The target is the bacterial small ribosomal subunit protein bS20.

Target sequence: MANSQQARKRATQNTKRRLLNASQRSTMRTHIKSFIKAVESKEKDANALQADYRSATSQLDQSARRGLTHRNKAARLKSRLNRRLKEAVAES

Starting nanobody, numbered sequentially along the chain: QVQLQESGGGLVQAGGSLRLSCAASERISSLKKVGWFRQAPGREREFLAQILIGFGITYYAESVKDRTTISRDNAKNTVYLEMNNLNADDTGIYFCAASKGIFGIGAEAYDYWGQGTQVTVSS

Folding the sequences together gives this model.
Amino acid sequence: MANSQQARKRATQNTKRRLLNASQRSTMRTHIKSFIKAVESKEKDANALQADYRSATSQLDQSARRGLTHRNKAARLKSRLNRRLKEAVAES
Amino acid sequence: QVQLQESGGGLVQAGGSLRLSCAASERISSLKKVGWFRQAPGREREFLAQILIGFGITYYAESVKDRTTISRDNAKNTVYLEMNNLNADDTGIYFCAASKGIFGIGAEAYDYWGQGTQVTVSS
């Protein structure tokens, strides 16, 4: 009886953690997509783009530290972010 | 009104290196990009490199990317251009330029210009 209740409690906690981690990954992807769209549209001013860039890269670094994103994937996403920014800057 | 001052030009031996400095009348953190250009006699101004100050991202002209580095030192309020393995074709006037916008790499994308510093490469 007690072992069965402890197993159910652990299963519930694991489910809550998986849902939180999925939500945090979805938020990170949304930040990255929003920044790329903003830089390619050239509609935001430079200060706003800089703030968005810092927010997106901070979210990537936090996600890698927390283990939500493998550090190799986080590095590839930052590299893509930087490449898209460089392309948009040069296309002016 | 941003004023830029280049220094570090002069006579350099072929195969040698140059290190140019660009000092600004404002904090460089208030600028969005700083770039370096050069102009040989009878030729058009040539883009060499730029740095996006707030992002720390650099862009280099393909012709010089293997031997050129742009960097900044916020404490000294200075942007640097280093170029190695110089040859006679590197002779010209080197200009520092800046903008409060981030888009564009050509001369037309820059609002503030220094007076230029002469670099002469001898063999």
């Amino acid at each position: 009886m007690a072992n069965s209740q402890q197993a159910r409690k652990r299963a519930t906690q694991n489910t809550k953690r998986r849902l939180l981690n999925a939500s945090q990954r979805s938020t990170m992807r949304t930040h990255i997509k929003s920044f790329i769209k903003a830089v390619e549209s050239k509609e935001k001013d430079a200060n706003a783009l800089q703030a968005d860039y810092r927010s997106a890269t901070s979210q990537l670094d936090q996600s890698a530290r927390r283990g939500l994103t493998h550090r190799n994937k986080a590095a590839r996403l930052k590299s893509r972010l930087n490449r898209r920014l460089k392309e948009a800057v040069a296309e002016s | 009104q941003v004023q830029l001052q280049e220094s570090g030009g002069g006579l350099v031996q072929a195969g040698g290196s140059l290190r140019l400095s660009c000092a600004a009348s404002e904090r460089i953190s208030s600028l969005k990009k700083v770039g370096w250009f050069r102009q040989a006699p009878g030729r058009e101004r040539e883009f060499l490199a730029q740095i996006l100050i707030g992002f720390g991202i650099t862009y280099y002209a393909e012709s010089v990317k293997d031997r050129t580095t742009i960097s900044r030192d916020n404490a000294k309020n200075t942007v640097y251009l280093e170029m190695n393995n110089l040859n006679a074709d590197d002779t010209g006037i080197y200009f520092c330029a800046a903008s409060k916008g981030i888009f564009g790499i050509g001369a037309e994308a820059y609002d503030y210009w220094g007076q230029g510093t002469q670099v002469t490469v001898s063999s």

All structures and binding outcomes here are computed predictions, not measurements.

The first variant makes two mutations in the binder, G to W at position 54 in CDR2 and I to Y at position 102 in CDR3. Next to the starting design, it is predicted to bind the target far worse. Originally, binder G54 only grazes target Q50 and R54, and binder I102 lies loosely against target A46, L49, L85 and V89. Large rings might fill such gaps, but the variant has no reliable pose to show what they do. The starting design remains the reference.

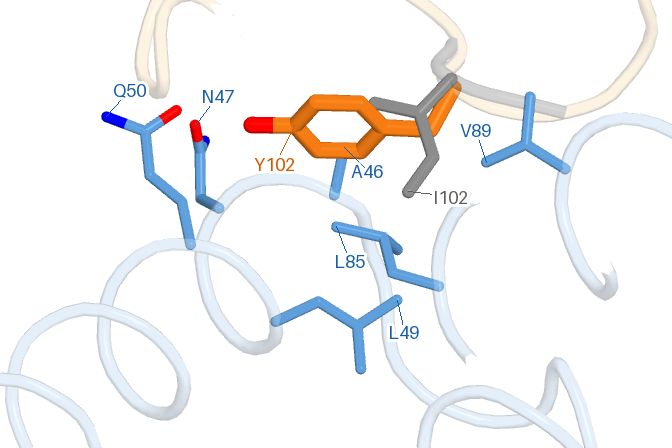
I to Y at position 102, overlaid on the earlier pose near target A46, L49 and Q50, with the old side chain gray, the new one orange and target residues blue. Throughout, dashed lines are the polar contacts of just the one model drawn; the text goes by what most predictions agree on, which may be fewer bonds.

The next variant combines Q to F at position 50 in CDR2 with I to Y at position 102 and I to K at position 105 in CDR3. Introduced into the reference, these mutations produce a predicted gain in binding. Binder Q50 hardly reached target V89, whereas F50 rests against V89 and A90, a nonpolar patch suited to a phenyl ring. Binder Y102 lies against target A46 and Q50 and hydrogen bonds to the latter. Binder position 105 trades its contact with target A90 for a backbone hydrogen bond to S92.

Elsewhere, binder Y59 picks up target A90, binder I57 leaves target Y53, and the backbone hydrogen bonds from binder T58 and G104 to target K86 and V89, respectively, disappear. No single mutation can be credited, and all three enter the new reference.

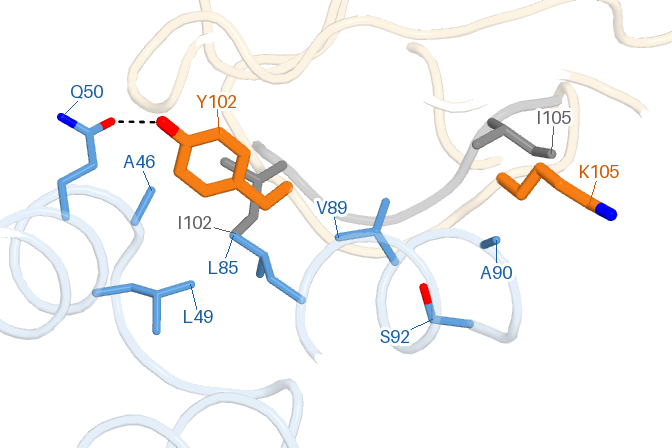
I to Y at position 102 and I to K at position 105, with target A46, Q50, A90 and S92.

G to W at position 54 now returns alone. When introduced into this binder, it improves predicted binding. Where glycine offered no side chain, the indole lies against target Q50, Y53 and R54, and its broad face probably suits their aromatic ring and long polar side chains. The same tryptophan and Y102 fared badly in the first variant, so their value appears to depend on F50, K105 or both. This variant becomes the reference.

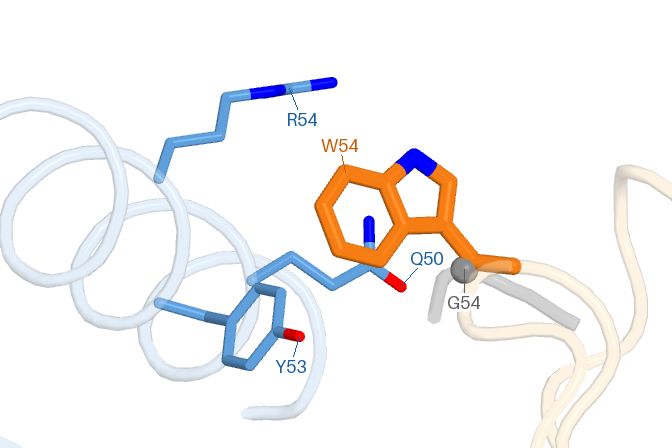
G to W at position 54, with target Q50, Y53 and R54.

Three mutations follow: F to L at position 55 in CDR2, and F to R at position 103 and G to K at position 104 in CDR3. Compared with the reference, the variant is expected to bind far worse, and it has no dependable pose. In the reference, binder F55 covers target Q50, Y53 and L85, binder F103 sits among target K42, L49, A88, V89 and S92, and the backbone of binder G104 bonds to S92. Losing two rings and bringing positive charge near target K42 could both be costly.

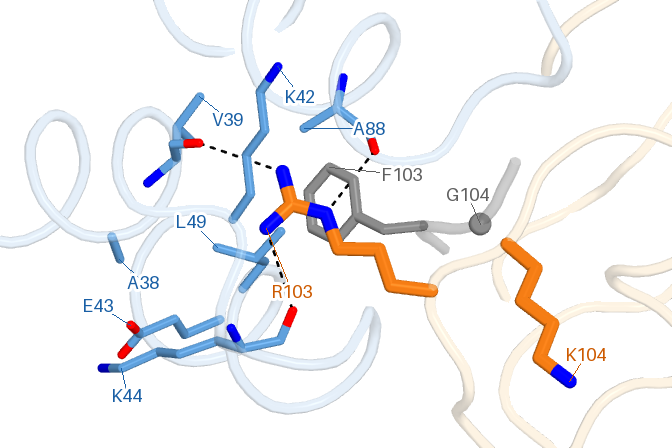
F to R at position 103 and G to K at position 104, with target V39, K42, L49 and A88.

Another variant pairs W to G at position 54 with F to Y at position 103. Together they produce a large loss in predicted binding. Binder G54 retains only a faint contact with target Q50, giving up the surface that tryptophan covered. Binder Y103 keeps the phenylalanine's neighbors and adds a hydrogen bond to the backbone of target V39. Binder G104 and K105 regain target V89 and A90, respectively, while binder K33 loses V89 and binder F50 loses K86. The new bonds evidently do not compensate, although the tyrosine's own effect is not isolated.

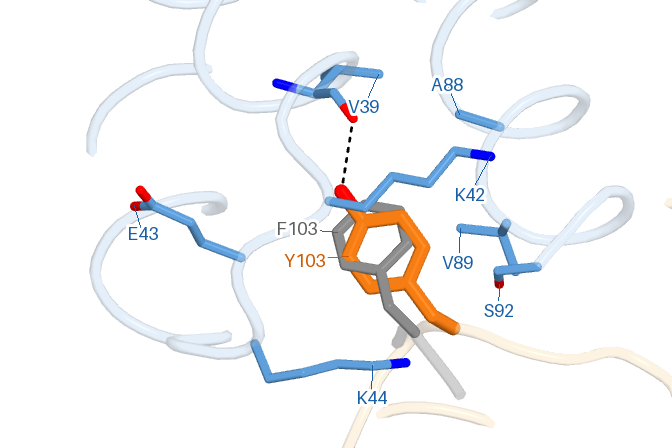
F to Y at position 103, with target V39, K42, A88 and V89.

The next mutations are F to S at position 55, Y to F at position 59 and F to L at position 103. In this binder, they severely impair predicted binding, leaving no well-defined pose. Serine is too small to cover target Y53 and L85 as binder F55 does, and leucine offers less surface than binder F103. Binder position 59, which meets target K86 and A90, loses only its hydroxyl. The two lost rings are the likelier cause.

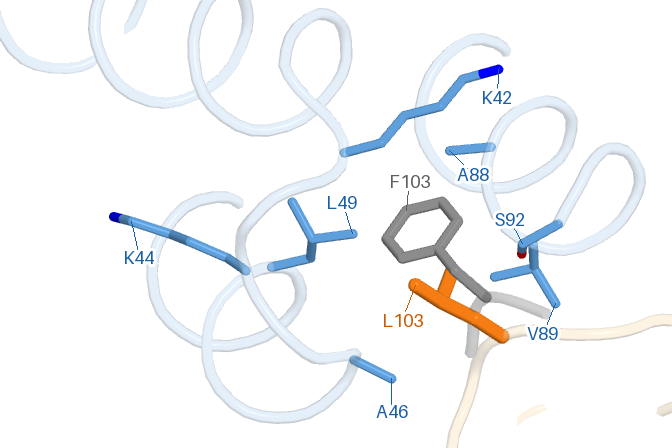
F to L at position 103, with target K42, L49, A88 and V89.

F to Q at position 50 is then combined with L to W at position 52, both in CDR2. Next to the reference, this variant is predicted to bind far worse, and its placement is uncertain. Glutamine removes the ring that lay on target K86, V89 and A90. Binder L52 already fits against target L85 and V89, so a tryptophan may be too bulky there.

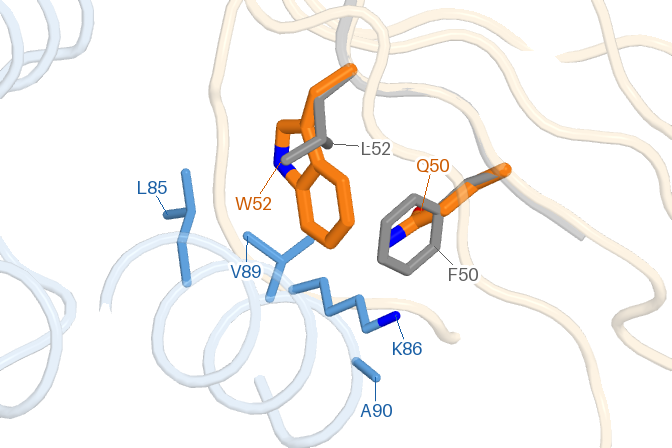
F to Q at position 50 and L to W at position 52, overlaid on the earlier pose by target L85, K86, V89 and A90.

The single mutation I to R at position 57 in CDR2 produces a large predicted loss in binding. Binder I57 rests against target N82 and K86, where it can meet the hydrocarbon stem of the lysine. Arginine would bring a positive charge close to that lysine and to target R83. Repulsion is a reasonable inference, though there is no trustworthy pose to confirm it.

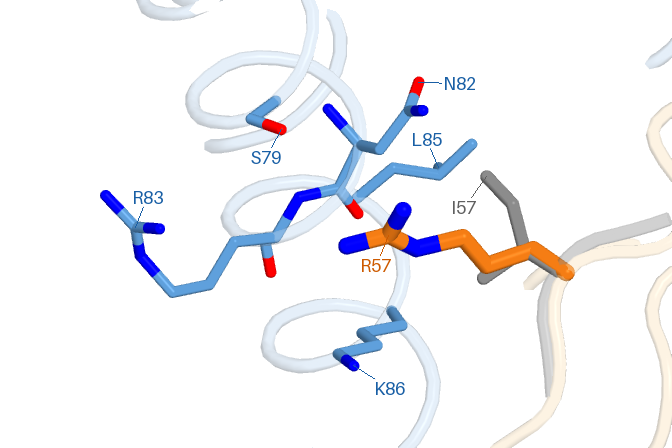
I to R at position 57, overlaid on the earlier pose near target N82, R83 and K86.

A further variant carries K to S at position 32 in CDR1 and G to T at position 104. These mutations sharply impair predicted binding, and no convincing pose emerges. Binder K32 lies along target A46 and hydrogen bonds to N47 and Q50, a reach that serine lacks. Threonine may also restrict the loop where the backbone of binder G104 meets target S92. Either could account for the loss.

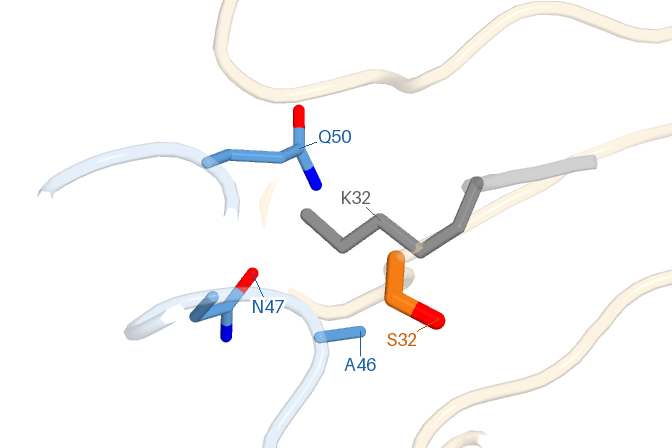
K to S at position 32, with target A46, N47 and Q50.

With F to Y at position 50 as its only mutation, the binder is expected to bind far worse than the reference. Binder F50 contacts target K86, V89 and A90, while the tyrosine variant cannot be placed reliably. The two side chains differ by one hydroxyl, which suggests that this largely nonpolar site lacks either room or a hydrogen bonding partner for it.

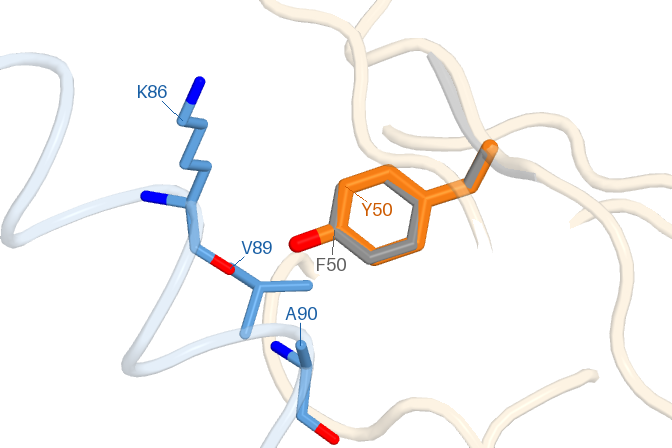
F to Y at position 50, overlaid on the earlier pose beside target K86, V89 and A90.

F to Y at position 50 appears next alongside I to L at position 57 and Y to F at position 59. The combination produces a large loss in predicted binding, again without a settled pose. All three binder positions border target K86 in the reference. Because Y50 alone is enough for such a loss, the result says little about the other two mutations.

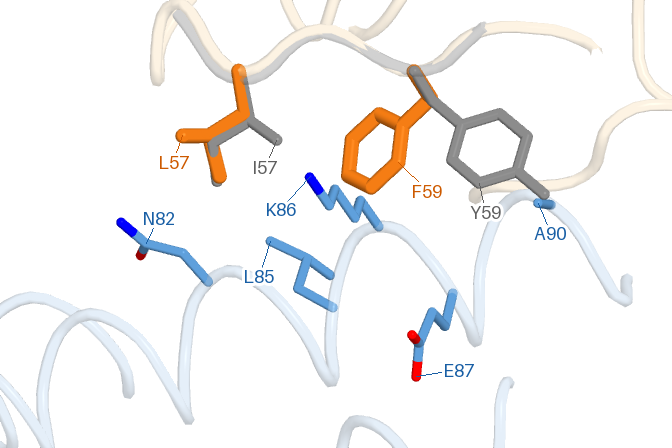
I to L at position 57 and Y to F at position 59, overlaid on the earlier pose near target N82, K86 and A90.

Two other CDR2 mutations are L to P at position 52 and T to V at position 58. Introduced into this binder, they greatly impair predicted binding and leave the pose unresolved. Proline would shorten the reach of binder position 52 toward target L85 and V89 and could distort the backbone. Binder T58 only brushes target K86, so the proline is the stronger suspect, although the two are not separated.

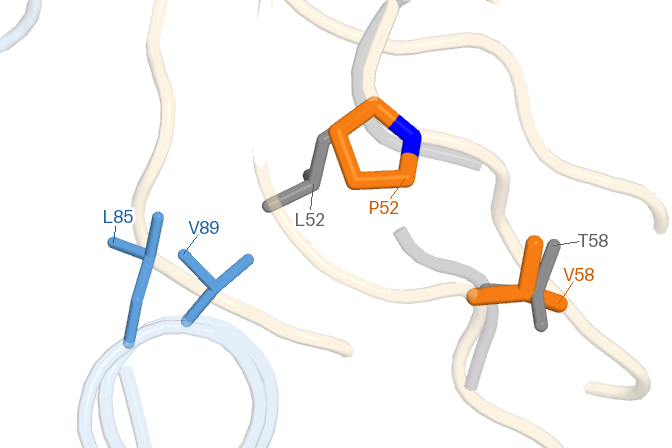
L to P at position 52 and T to V at position 58, overlaid on the earlier pose near target L85 and V89.

The following variant has K to M at position 32 and F to L at position 103. Relative to the reference, it is predicted to bind far worse. Binder M32 still lies on target A46 but, lacking the amino group, loses the hydrogen bonds to N47 and Q50. Binder L103 keeps only target S92, giving up K42, L49, A88 and V89. Neighboring contacts shift just as they did in the Y103 variant. Both mutations preserve some nonpolar bulk, yet each sheds contacts, and both may contribute.

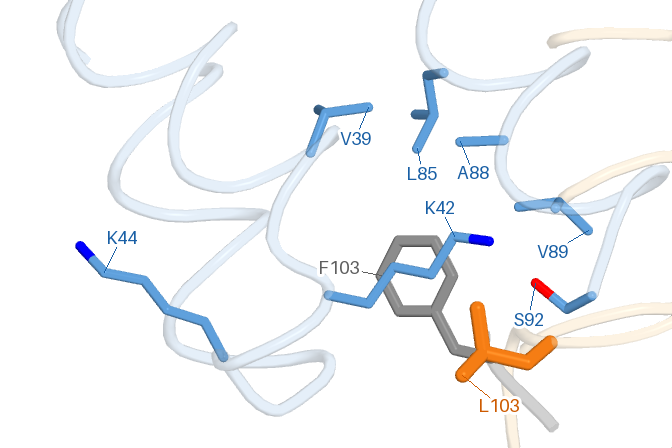
F to L at position 103, with target K42, A88, V89 and S92.

Next come F to S at position 50, W to E at position 54 and G to F at position 101 in CDR3. They produce a steep predicted loss in binding, with no credible pose. Two rings disappear, one from target V89 and A90 and one from target Y53. Glutamate could in principle pair with target R54, but nothing here shows that it does. The added ring replaces binder G101, which has no consistent contact with the target.

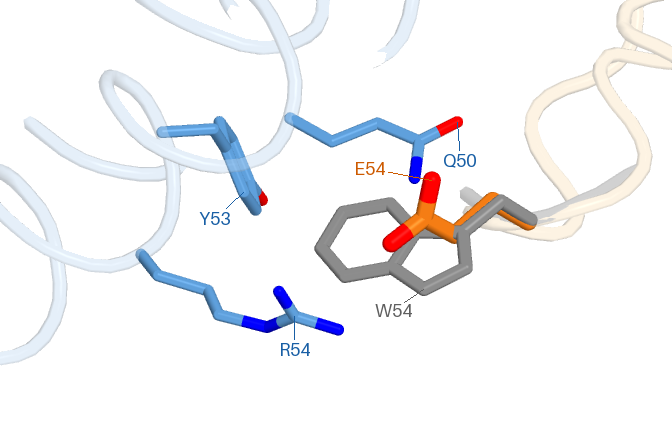
W to E at position 54, overlaid on the earlier pose by target Q50, Y53 and R54.

Another set comprises K to T at position 32 and K to F at position 33 in CDR1, with T to D at position 58. It strongly impairs predicted binding, and the binder's position becomes uncertain. Threonine is probably too short to reproduce the bonds from binder K32 to target N47 and Q50. Phenylalanine might seem suited to target V89, which binder K33 touches, and aspartate to target K86, but any benefit is hidden in the overall loss.

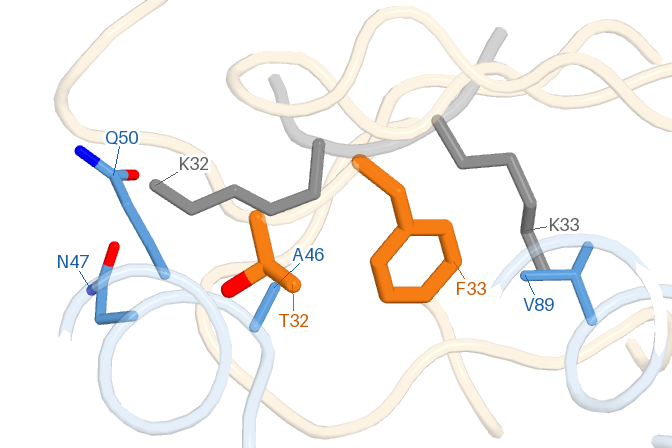
K to T at position 32 and K to F at position 33, with target A46, N47, Q50 and V89.

I to L at position 57 is now paired with G to R at position 106 in CDR3. Next to the reference, this variant is predicted to bind better. Binder L57 keeps the contacts with target N82 and K86, and binder R106 keeps the glycine's backbone hydrogen bond to target S92. Binder T58 recovers its backbone bond to target K86, while binder K33 draws away from target V89. Leucine may let CDR2 settle more closely, but the contacts do not clearly explain the gain or assign it to either mutation. Both pass into the new reference.

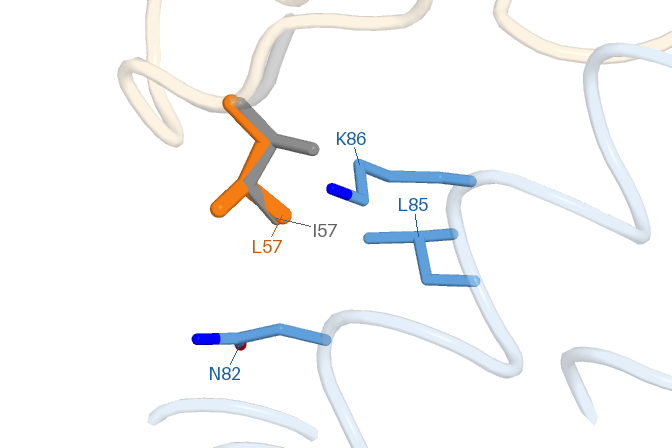
I to L at position 57, with target N82, L85 and K86.

Introduced into this reference, K to Y at position 33 and F to I at position 50 produce a large loss in predicted binding. No reliable pose remains. Binder K33 is only lightly in touch with target V89, and a ring there may crowd the interface. Isoleucine keeps binder position 50 nonpolar, but its branched shape may not span target K86, V89 and A90 as phenylalanine does.

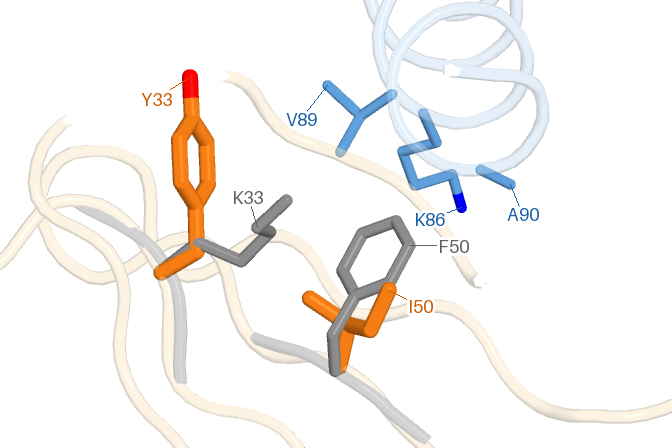
K to Y at position 33 and F to I at position 50, overlaid on the earlier pose near target K86, V89 and A90.

F to Y at position 50 is tested alone again, now in the binder carrying L57 and R106. It severely impairs predicted binding and once more yields no dependable pose. The same result in two backgrounds strengthens the inference that the site formed by target K86, V89 and A90 accommodates the plain ring but not its hydroxyl. The reference is unchanged.

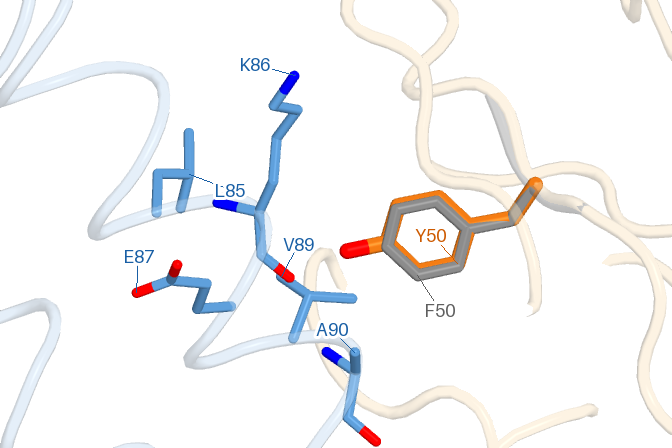
F to Y at position 50, overlaid on the earlier pose with target L85, K86, V89 and A90.

The best design overall therefore differs from the start by F50, W54, L57, Y102, K105 and R106. It has a confidently modeled interface and is predicted to bind far better than the starting nanobody.

Final sequence: QVQLQESGGGLVQAGGSLRLSCAASERISSLKKVGWFRQAPGREREFLAFILIWFGLTYYAESVKDRTTISRDNAKNTVYLEMNNLNADDTGIYFCAASKGYFGKRAEAYDYWGQGTQVTVSS

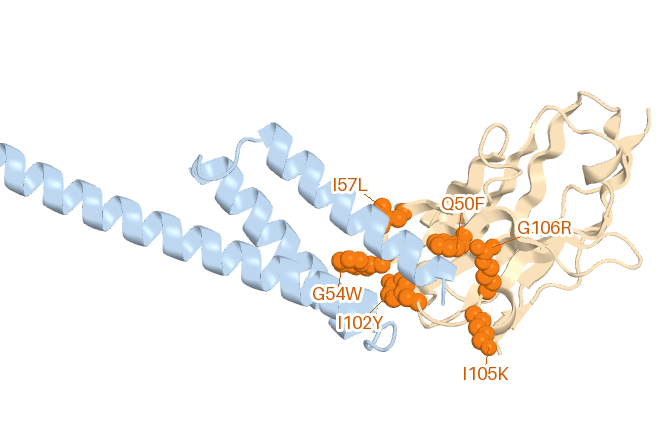
The final complex, with the target pale blue, the binder pale orange and the side chains that differ from the start as orange spheres.

Against this target, the predictions favor aromatic and aliphatic side chains covering a helical surface, with hydrogen bonds around its edge. In CDR2, they favor F50 over target V89 and A90, and W54 against target Q50, Y53 and R54. These two preferences are supported by single mutations. Binder L52 and F55 cover target L85, while an uncharged aliphatic residue at position 57, the T58 backbone and the Y59 ring gather around target K86.

In CDR3, the favored design places Y102 where it can both contact and hydrogen bond to target Q50, sets F103 among target K42, L49, A88 and V89, and offers the backbone of positions 104 and 106 to target S92. In CDR1, the long, amino-tipped K32 reaches target N47 and Q50.

The clearest things to avoid are a tyrosine at binder position 50 and an arginine at position 57. Replacing K32, L52, F55 or F103 also accompanies large predicted losses, though always with other mutations. Finally, the predictions favor judging bulky residues in context, since W54 and Y102 appear in both a much poorer variant and the best one.